# Tuning a nanobody against a DUF3768 domain-containing protein

The target, a bacterial DUF3768 domain-containing protein: MDAIMNDVKVQRIALLNDAFRKSGFGVVLTCGVQSVHDLQVLLKAVREFNSFDENNDPYGERDFGRINWFGDKVFWKIDYYNRSMDAWEDPLSPNCQRVLTVMLADEY

The starting nanobody: EVQLVESGGGLVQPGGSLRLSCAASGFIFFVYPMSWVRQAPGKGLEWVATIDSLLGIKYYVDSVKGRFTISRDNAKKSLYLQMNSLRAEDTAVYYCARLRSHAPPHDAEGGVDHRGQGTLVTVSS

Modelled complex:
């Protein structure tokens, strides 16, 4: 029950995260990302990202990725908030509002 | 390798203040929610405060609300806890903790995937 149910929950989270990322909605761009080479092509690469493995996605939730983009190290991540955007929300909740942020590693 | 190194603990009188720091390395700091958890002598872990990665939303256990302030500096890869109006019951080892990005913010154990060695805070007259 425990390990198998965790795998089912993780798979559901990953499916929701993939659907959200591929939709292109809810994307936040940091200042540095707005100046990269061919921003719209980068955003397409984020939507189509599929380079997950145990090293970069150890929990299998497909909520974070890295892209080397014309010399820039670009990251994207998904965060989970309630409808008011003032607190964390469970990623499996129907009330969850996802936010995908695209950012440069060197901004932080 | 993920490393979290706490500092700033010490002996302080009731009503006093301390500022804890945590230096993070070996991971992309700004991606993760970060927490302080504490363990009083002979007690279990207690969640103290969390700051989220994106919006900087701050969460506190009720017993410290209004007295403690969590903050982070993503450029310095550092987490802080400003502790004011300290009480004897705040005596504990304080740990810097990294949460899994989907964990509830008030999780002291299951959502924590890395924790530092801790820094001792003693509040005593």
């Amino acid at each position: 029950m425990d390990a198998i149910m965790n795998d089912v929950k993780v798979q559901r989270i990953a499916l929701l995260n993939d659907a959200f990322r591929k939709s292109g909605f809810g994307v936040v761009l940091t200042c540095g990302v707005q100046s990269v080479h061919d921003l719209q092509v980068l955003l397409k690469a984020v939507r189509e990202f599929n380079s997950f493995d145990e090293n970069n996605d150890p929990y299998g939730e497909r909520d974070f990725g890295r892209i080397n983009w014309f010399g820039d190290k670009v990251f994207w991540k998904i965060d989970y908030y309630n409808r008011s955007m003032d607190a964390w929300e469970d990623p499996l909740s129907p009330n969850c509002q996802r936010v995908l942020t695209v950012m440069l590693a060197d901004e932080y | 390798e993920v490393q979290l190194v706490e500092s700033g603990g010490g002996l302080v009188q009731p009503g006093g203040s301390l500022r804890l720091s945590c230096a993070a390395s070996g991971f992309i700091f700004f991606v993760y929610p970060m927490s302080w958890v504490r363990q009083a002598p002979g007690k279990g872990l207690e969640w103290v405060a969390t700051i989220d990665s994106l919006l900087g939303i701050k969460y506190y256990v009720d017993s410290v609300k209004g007295r403690f302030t969590i903050s982070r500096d993503n450029a310095k890869k550092s987490l802080y806890l400003q502790m004011n109006s300290l009480r004897a019951e705040d005596t504990a080892v304080y740990y810097c903790a990294r949460l899994r990005s989907h964990a509830p913010p008030h999780d002291a154990e299951g959502g924590v995937d890395h924790r530092g060695q801790g820094t001792l805070v003693t509040v005593s007259s």

The site spans several target strands and their neighbouring loops. The nanobody's CDR1 lies against target F64, F75 and M103, its CDR2 against target K77 and Y81, and its CDR3 against target E61, D63 and W88. Numbering runs sequentially along each chain and follows no antibody scheme.

All structures and binding effects here are computed, not measured. Each round mutates the reference, meaning the best design so far.

## CDR1 and CDR2 around target K77

Round 1 introduces V31I+S53D, and predicted affinity rises. Binder I31 keeps valine's contacts with target F64 and K77, while D53 turns a hydrogen bond to K77 into a salt bridge. The extra carbon, the charge pair or both may outweigh repulsion from nearby target D79. This becomes the reference.

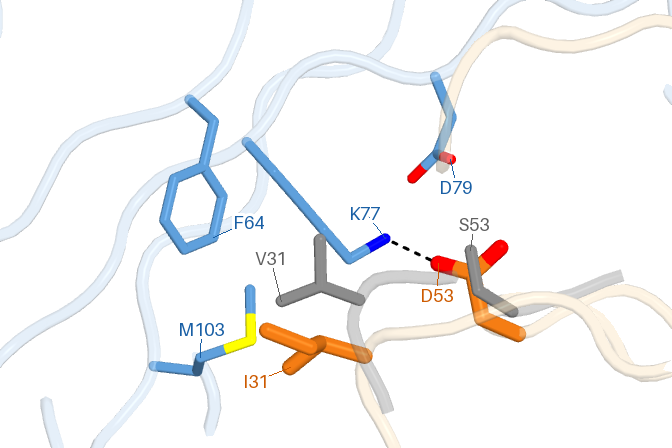
V31I+S53D beside target F64, K77 and D79, with old side chains gray, new ones orange and target residues blue. The close-ups each come from a single predicted structure, whose polar contacts are dashed; the discussion ignores those that don't recur across predictions.

In round 2, I31V+L55R lowers predicted affinity. Binder R55 stays against target Y81 and bonds to the M85 backbone, but binder D52 loses its hydrogen bond to Y81. That loss or the smaller residue at 31 could be responsible. The reference stands.

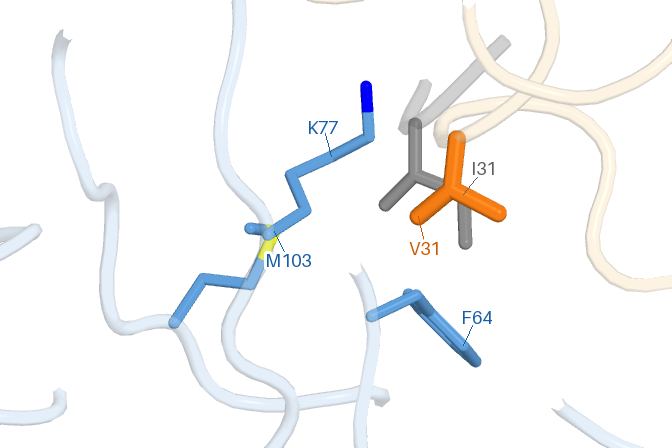
I31V beside target F64, K77 and M103.

## The target loops bearing E61 and W88

Round 3 tries P33R+R100L, and predicted affinity is higher. Binder P33 has no stable partner, whereas R33 reaches target W88, whose broad ring suits arginine's flat end. Binder L100 rests on target Y59 as its predecessor does, and the backbone of binder S101 gains a hydrogen bond to W88. Both mutations carry forward.

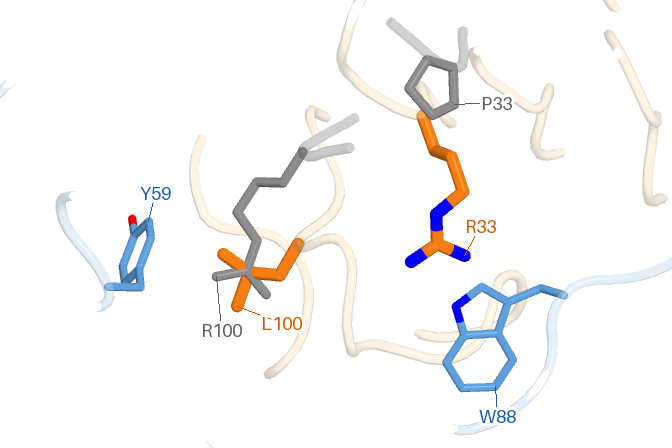
P33R+R100L with target Y59 and W88.

With D53H+H102I, round 4 raises predicted affinity. Binder H53 gives up the salt bridge to target K77 but hydrogen-bonds to D79, plausibly relieving repulsion between two acids. Binder I102 still touches target I13 and E61, without histidine's E61 hydrogen bond or P91 contact. The pair joins the reference.

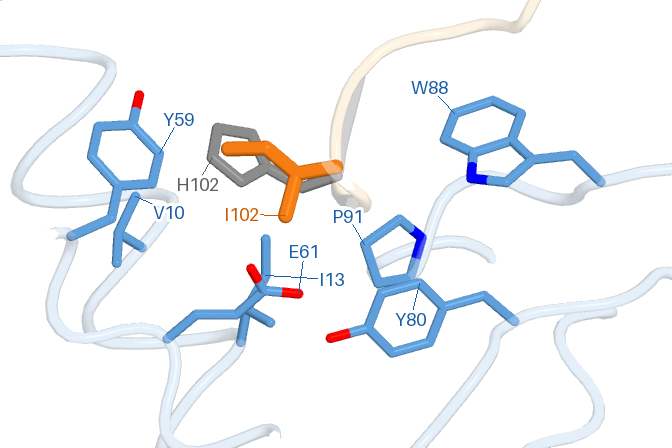
H102I among target I13, E61 and P91.

Round 5 makes S101W+I102F, and predicted affinity is much lower. Binder W101 leans on target F64 and K77, forfeiting serine's hydrogen bonds to E61, D63 and W88. Binder F102 trades target I13 for target Y59, and binder R33 leaves W88, suggesting the rings fit poorly. Neither is kept.

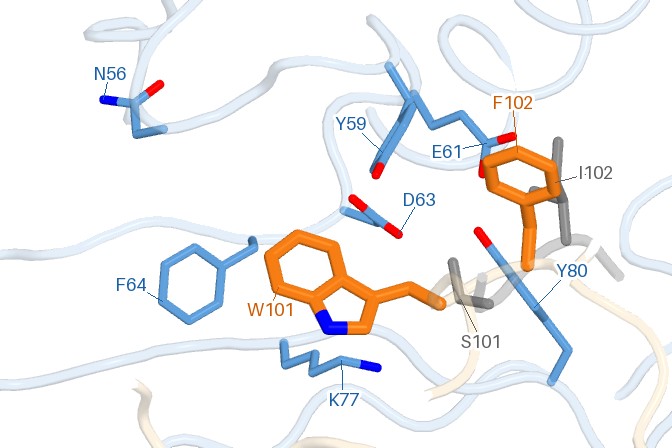
S101W+I102F near target Y59, E61, D63, F64 and K77.

I31L+S101Y, in round 6, lowers predicted affinity sharply. Binder L31 adds a contact with target M103, but Y101 lies on target K77 with none of serine's hydrogen bonds. Their loss is a likely cost, and the reference is unchanged.

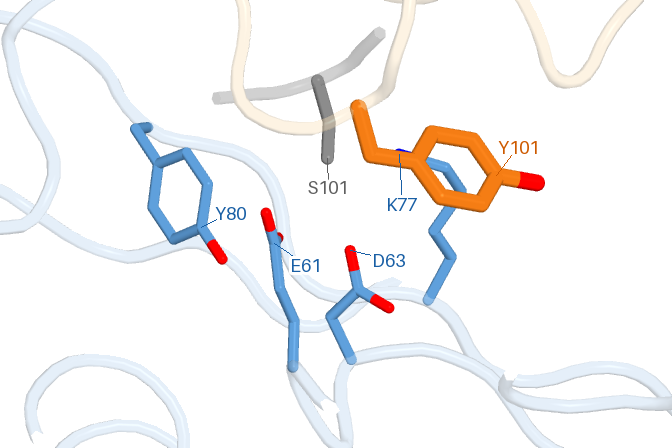
S101Y near target E61, D63, K77 and Y80.

## CDR2 along target Y81

Round 7 tests I31G+I57Y, giving far lower predicted affinity. Binder G31 bonds to target K77 through its backbone but has no side chain to cover F64. Binder Y57 exchanges contacts with target Y81 and A87 for contact with M85 and a bond to its backbone. The new bonds apparently cannot replace the lost packing, so both mutations are dropped.

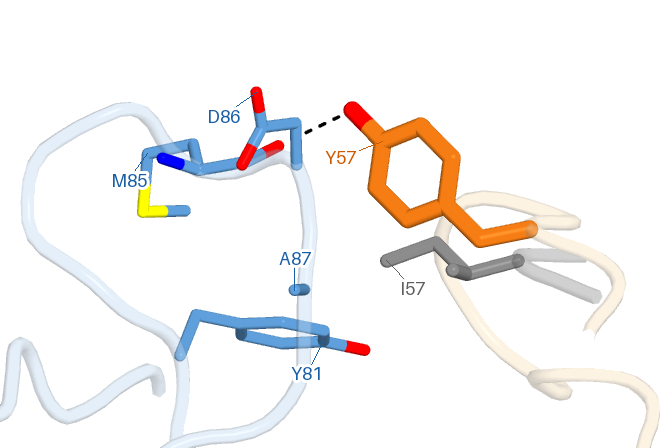
I57Y beside target Y81, M85, D86 and A87.

For L54H+I102D in round 8, predicted affinity falls steeply. The variant cannot be placed reliably, so its contacts are unknown. In the reference, which stays, binder L54 touches target Y81 and binder I102 touches target I13 and E61. An aspartate beside that glutamate might be repelled.

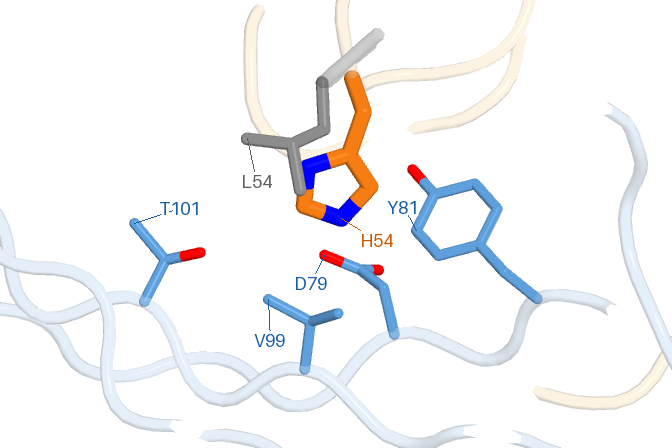
L54H laid onto the reference pose, near target D79, Y81 and V99.

## CDR3 and the CDR1 patch

Round 9 brings I102H+P104N, and predicted affinity is about the same. Binder H102 regains its hydrogen bond to target E61 as binder S101 loses its own, perhaps an even exchange. Binder N104 meets target W88 as proline does. The reference is retained.

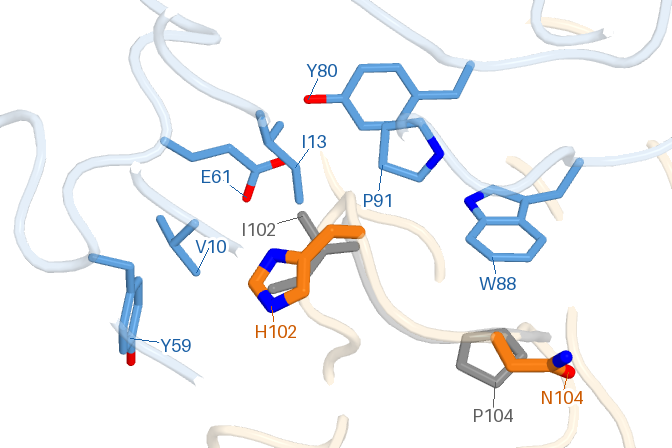
I102H+P104N with target I13, E61, W88 and P91.

R33Y+S101F leaves predicted affinity much lower in round 10. The nanobody shifts, with Y33 only grazing target K77 and D79, and F101 only grazing target D63 and K77. Serine's hydrogen bonds and arginine's contact with target W88 are gone, which probably explains the drop. The variant is set aside.

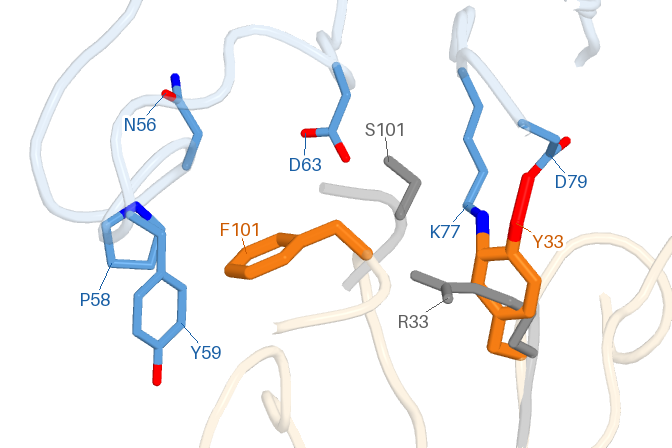
R33Y+S101F near target D63, K77 and D79, with the reference laid onto the new pose.

After F30M+P104S in round 11, predicted affinity is essentially unchanged. Binder M30 preserves phenylalanine's contacts with target F75, M103 and Y108 and adds A105, while binder S104 only brushes target W88. Methionine seems able to fill this hydrophobic patch, but the reference stays.

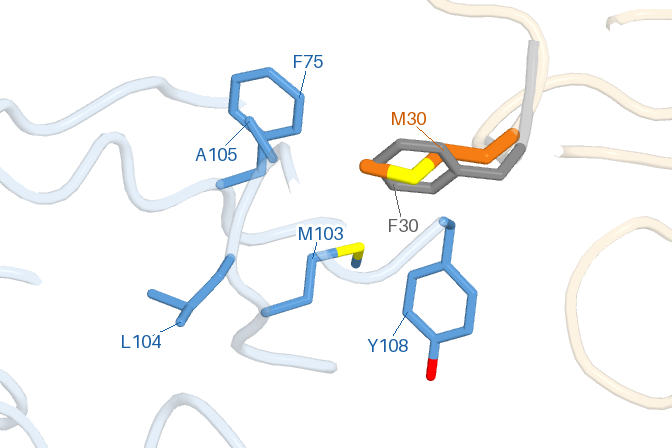
F30M against target F75, M103, A105 and Y108.

Round 12 applies S101G+P104A, which lowers predicted affinity. Binder A104 still touches target W88, and G101 keeps the backbone bond to it. The hydrogen bonds to target E61 and D63 disappear, suggesting that serine contributes its hydroxyl as well as its small size. Neither mutation is adopted.

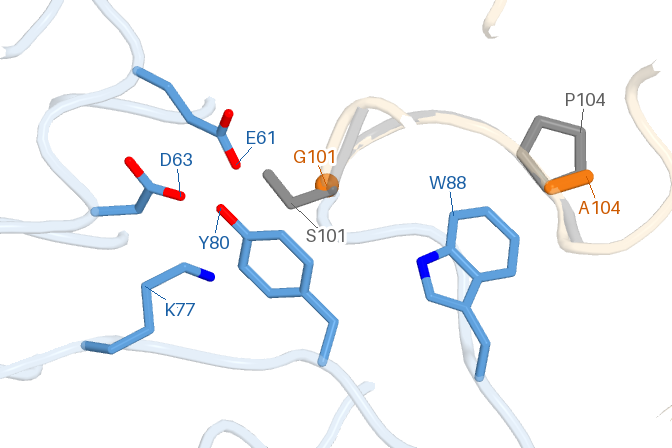
S101G+P104A with target E61, D63 and W88.

In round 13, I28H+R33A gives lower predicted affinity. Binder H28 keeps target F75 but loses F64, and binder A33 falls short of target W88. Either loss of aromatic contact could matter, and the reference holds.

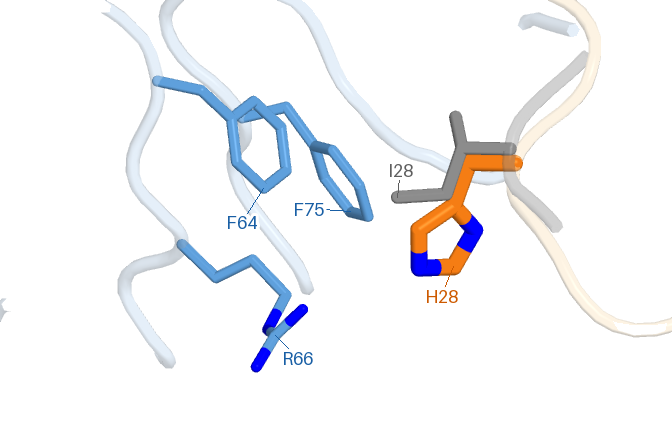
I28H beside target F64, R66 and F75.

Round 14 pairs F30L+H53S, and predicted affinity drops. Binder L30 retains target Y108 but loses F75 and M103, while binder S53 makes only a glancing contact with target D79, without the hydrogen bond. Both replacements may be too short, and neither is kept.

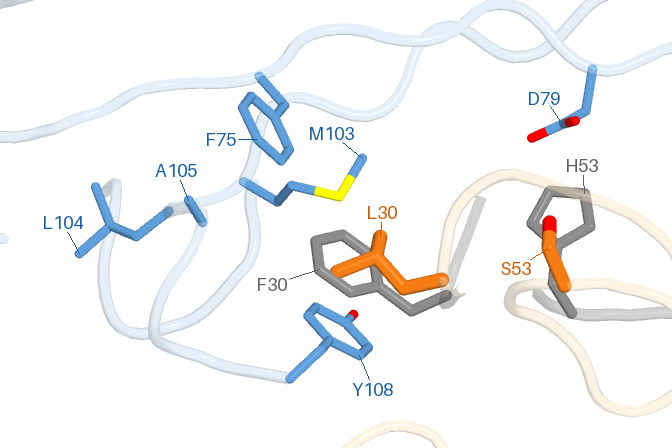
F30L+H53S with target F75, D79, M103 and Y108.

## CDR2 and CDR3 together

With L55W+P105V in round 15, predicted affinity is lower. Binder W55 and V105 keep the same target partners, Y81 and W88. Elsewhere, binder I57 loses target A87 and binder L54 gains target T101. These contacts do not clearly explain the result. The reference remains.

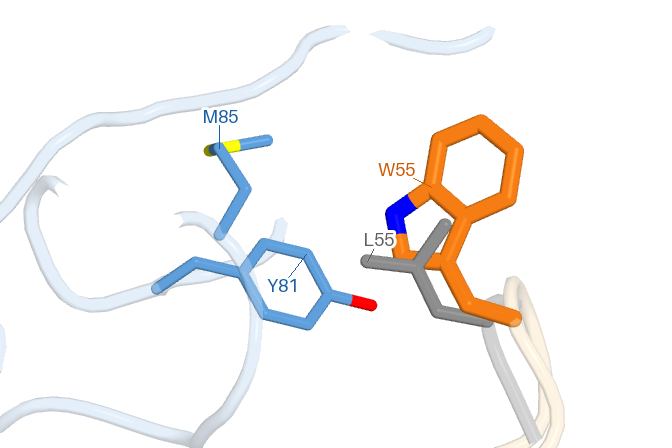
L55W beside target Y81 and M85.

Round 16 introduces H53R+A103L, and predicted affinity is far lower. The nanobody docks differently, with R53 leaving target D79 for a salt bridge to D63 and contact with target Y59. Binder position 103 goes from skimming target W88 to skimming N6 and K9. The salt bridge seems not to compensate for the rearrangement, and the variant is discarded.

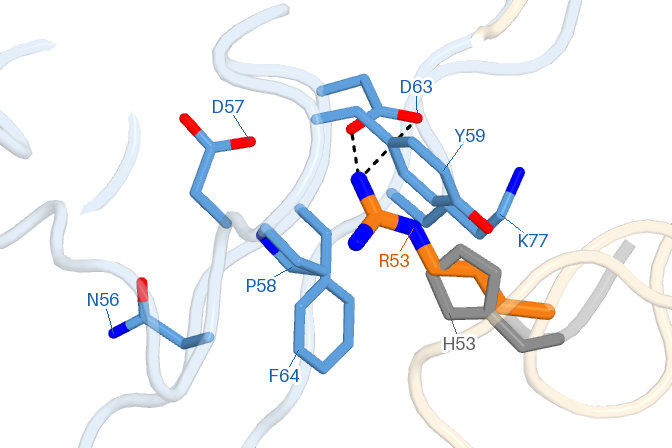
H53R near target Y59 and D63, with the reference laid onto the new pose.

L55F+S101F lowers predicted affinity in round 17. Binder F55 adds target M85 to its Y81 contact, and binder F101 lies against target D63, F64 and K77. Serine's hydrogen bonds vanish again and binder R33 leaves target W88, probably outweighing the added packing. The reference is kept.

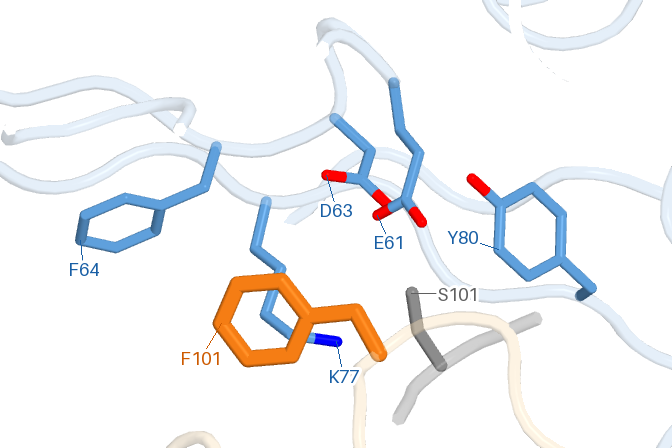
S101F among target E61, D63, F64 and K77.

## The whole interface

The best design is the reference from round 4. It carries V31I+P33R+S53H+R100L+H102I, and its predicted affinity is far higher than the starting nanobody's.

Its sequence: EVQLVESGGGLVQPGGSLRLSCAASGFIFFIYRMSWVRQAPGKGLEWVATIDHLLGIKYYVDSVKGRFTISRDNAKKSLYLQMNSLRAEDTAVYYCARLLSIAPPHDAEGGVDHRGQGTLVTVSS

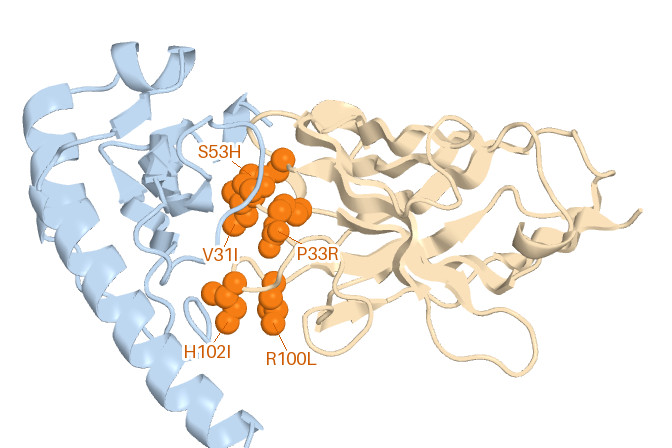
The final complex, with the target pale blue, the binder pale orange and side chains that differ from the start as orange spheres.

Because the mutations come in pairs, preferences at single positions are inferences. The predictions favor hydrophobic side chains at binder 28, 30 and 31, large enough to cover target F64, F75 and M103, and arginine at binder 33 to reach target W88. In CDR2, they favor H53 bonding to target D79, with D52, L54, L55 and I57 kept around target Y81. In CDR3, they favor S101, whose small side chain bonds to target E61 and D63.

Some variation appears tolerated: methionine at binder 30, histidine at 102, and asparagine or serine at 104. The predictions argue against aromatic rings or glycine at binder 101, shorter side chains in CDR1 and, more tentatively, arginine at 53 or an acid at 102.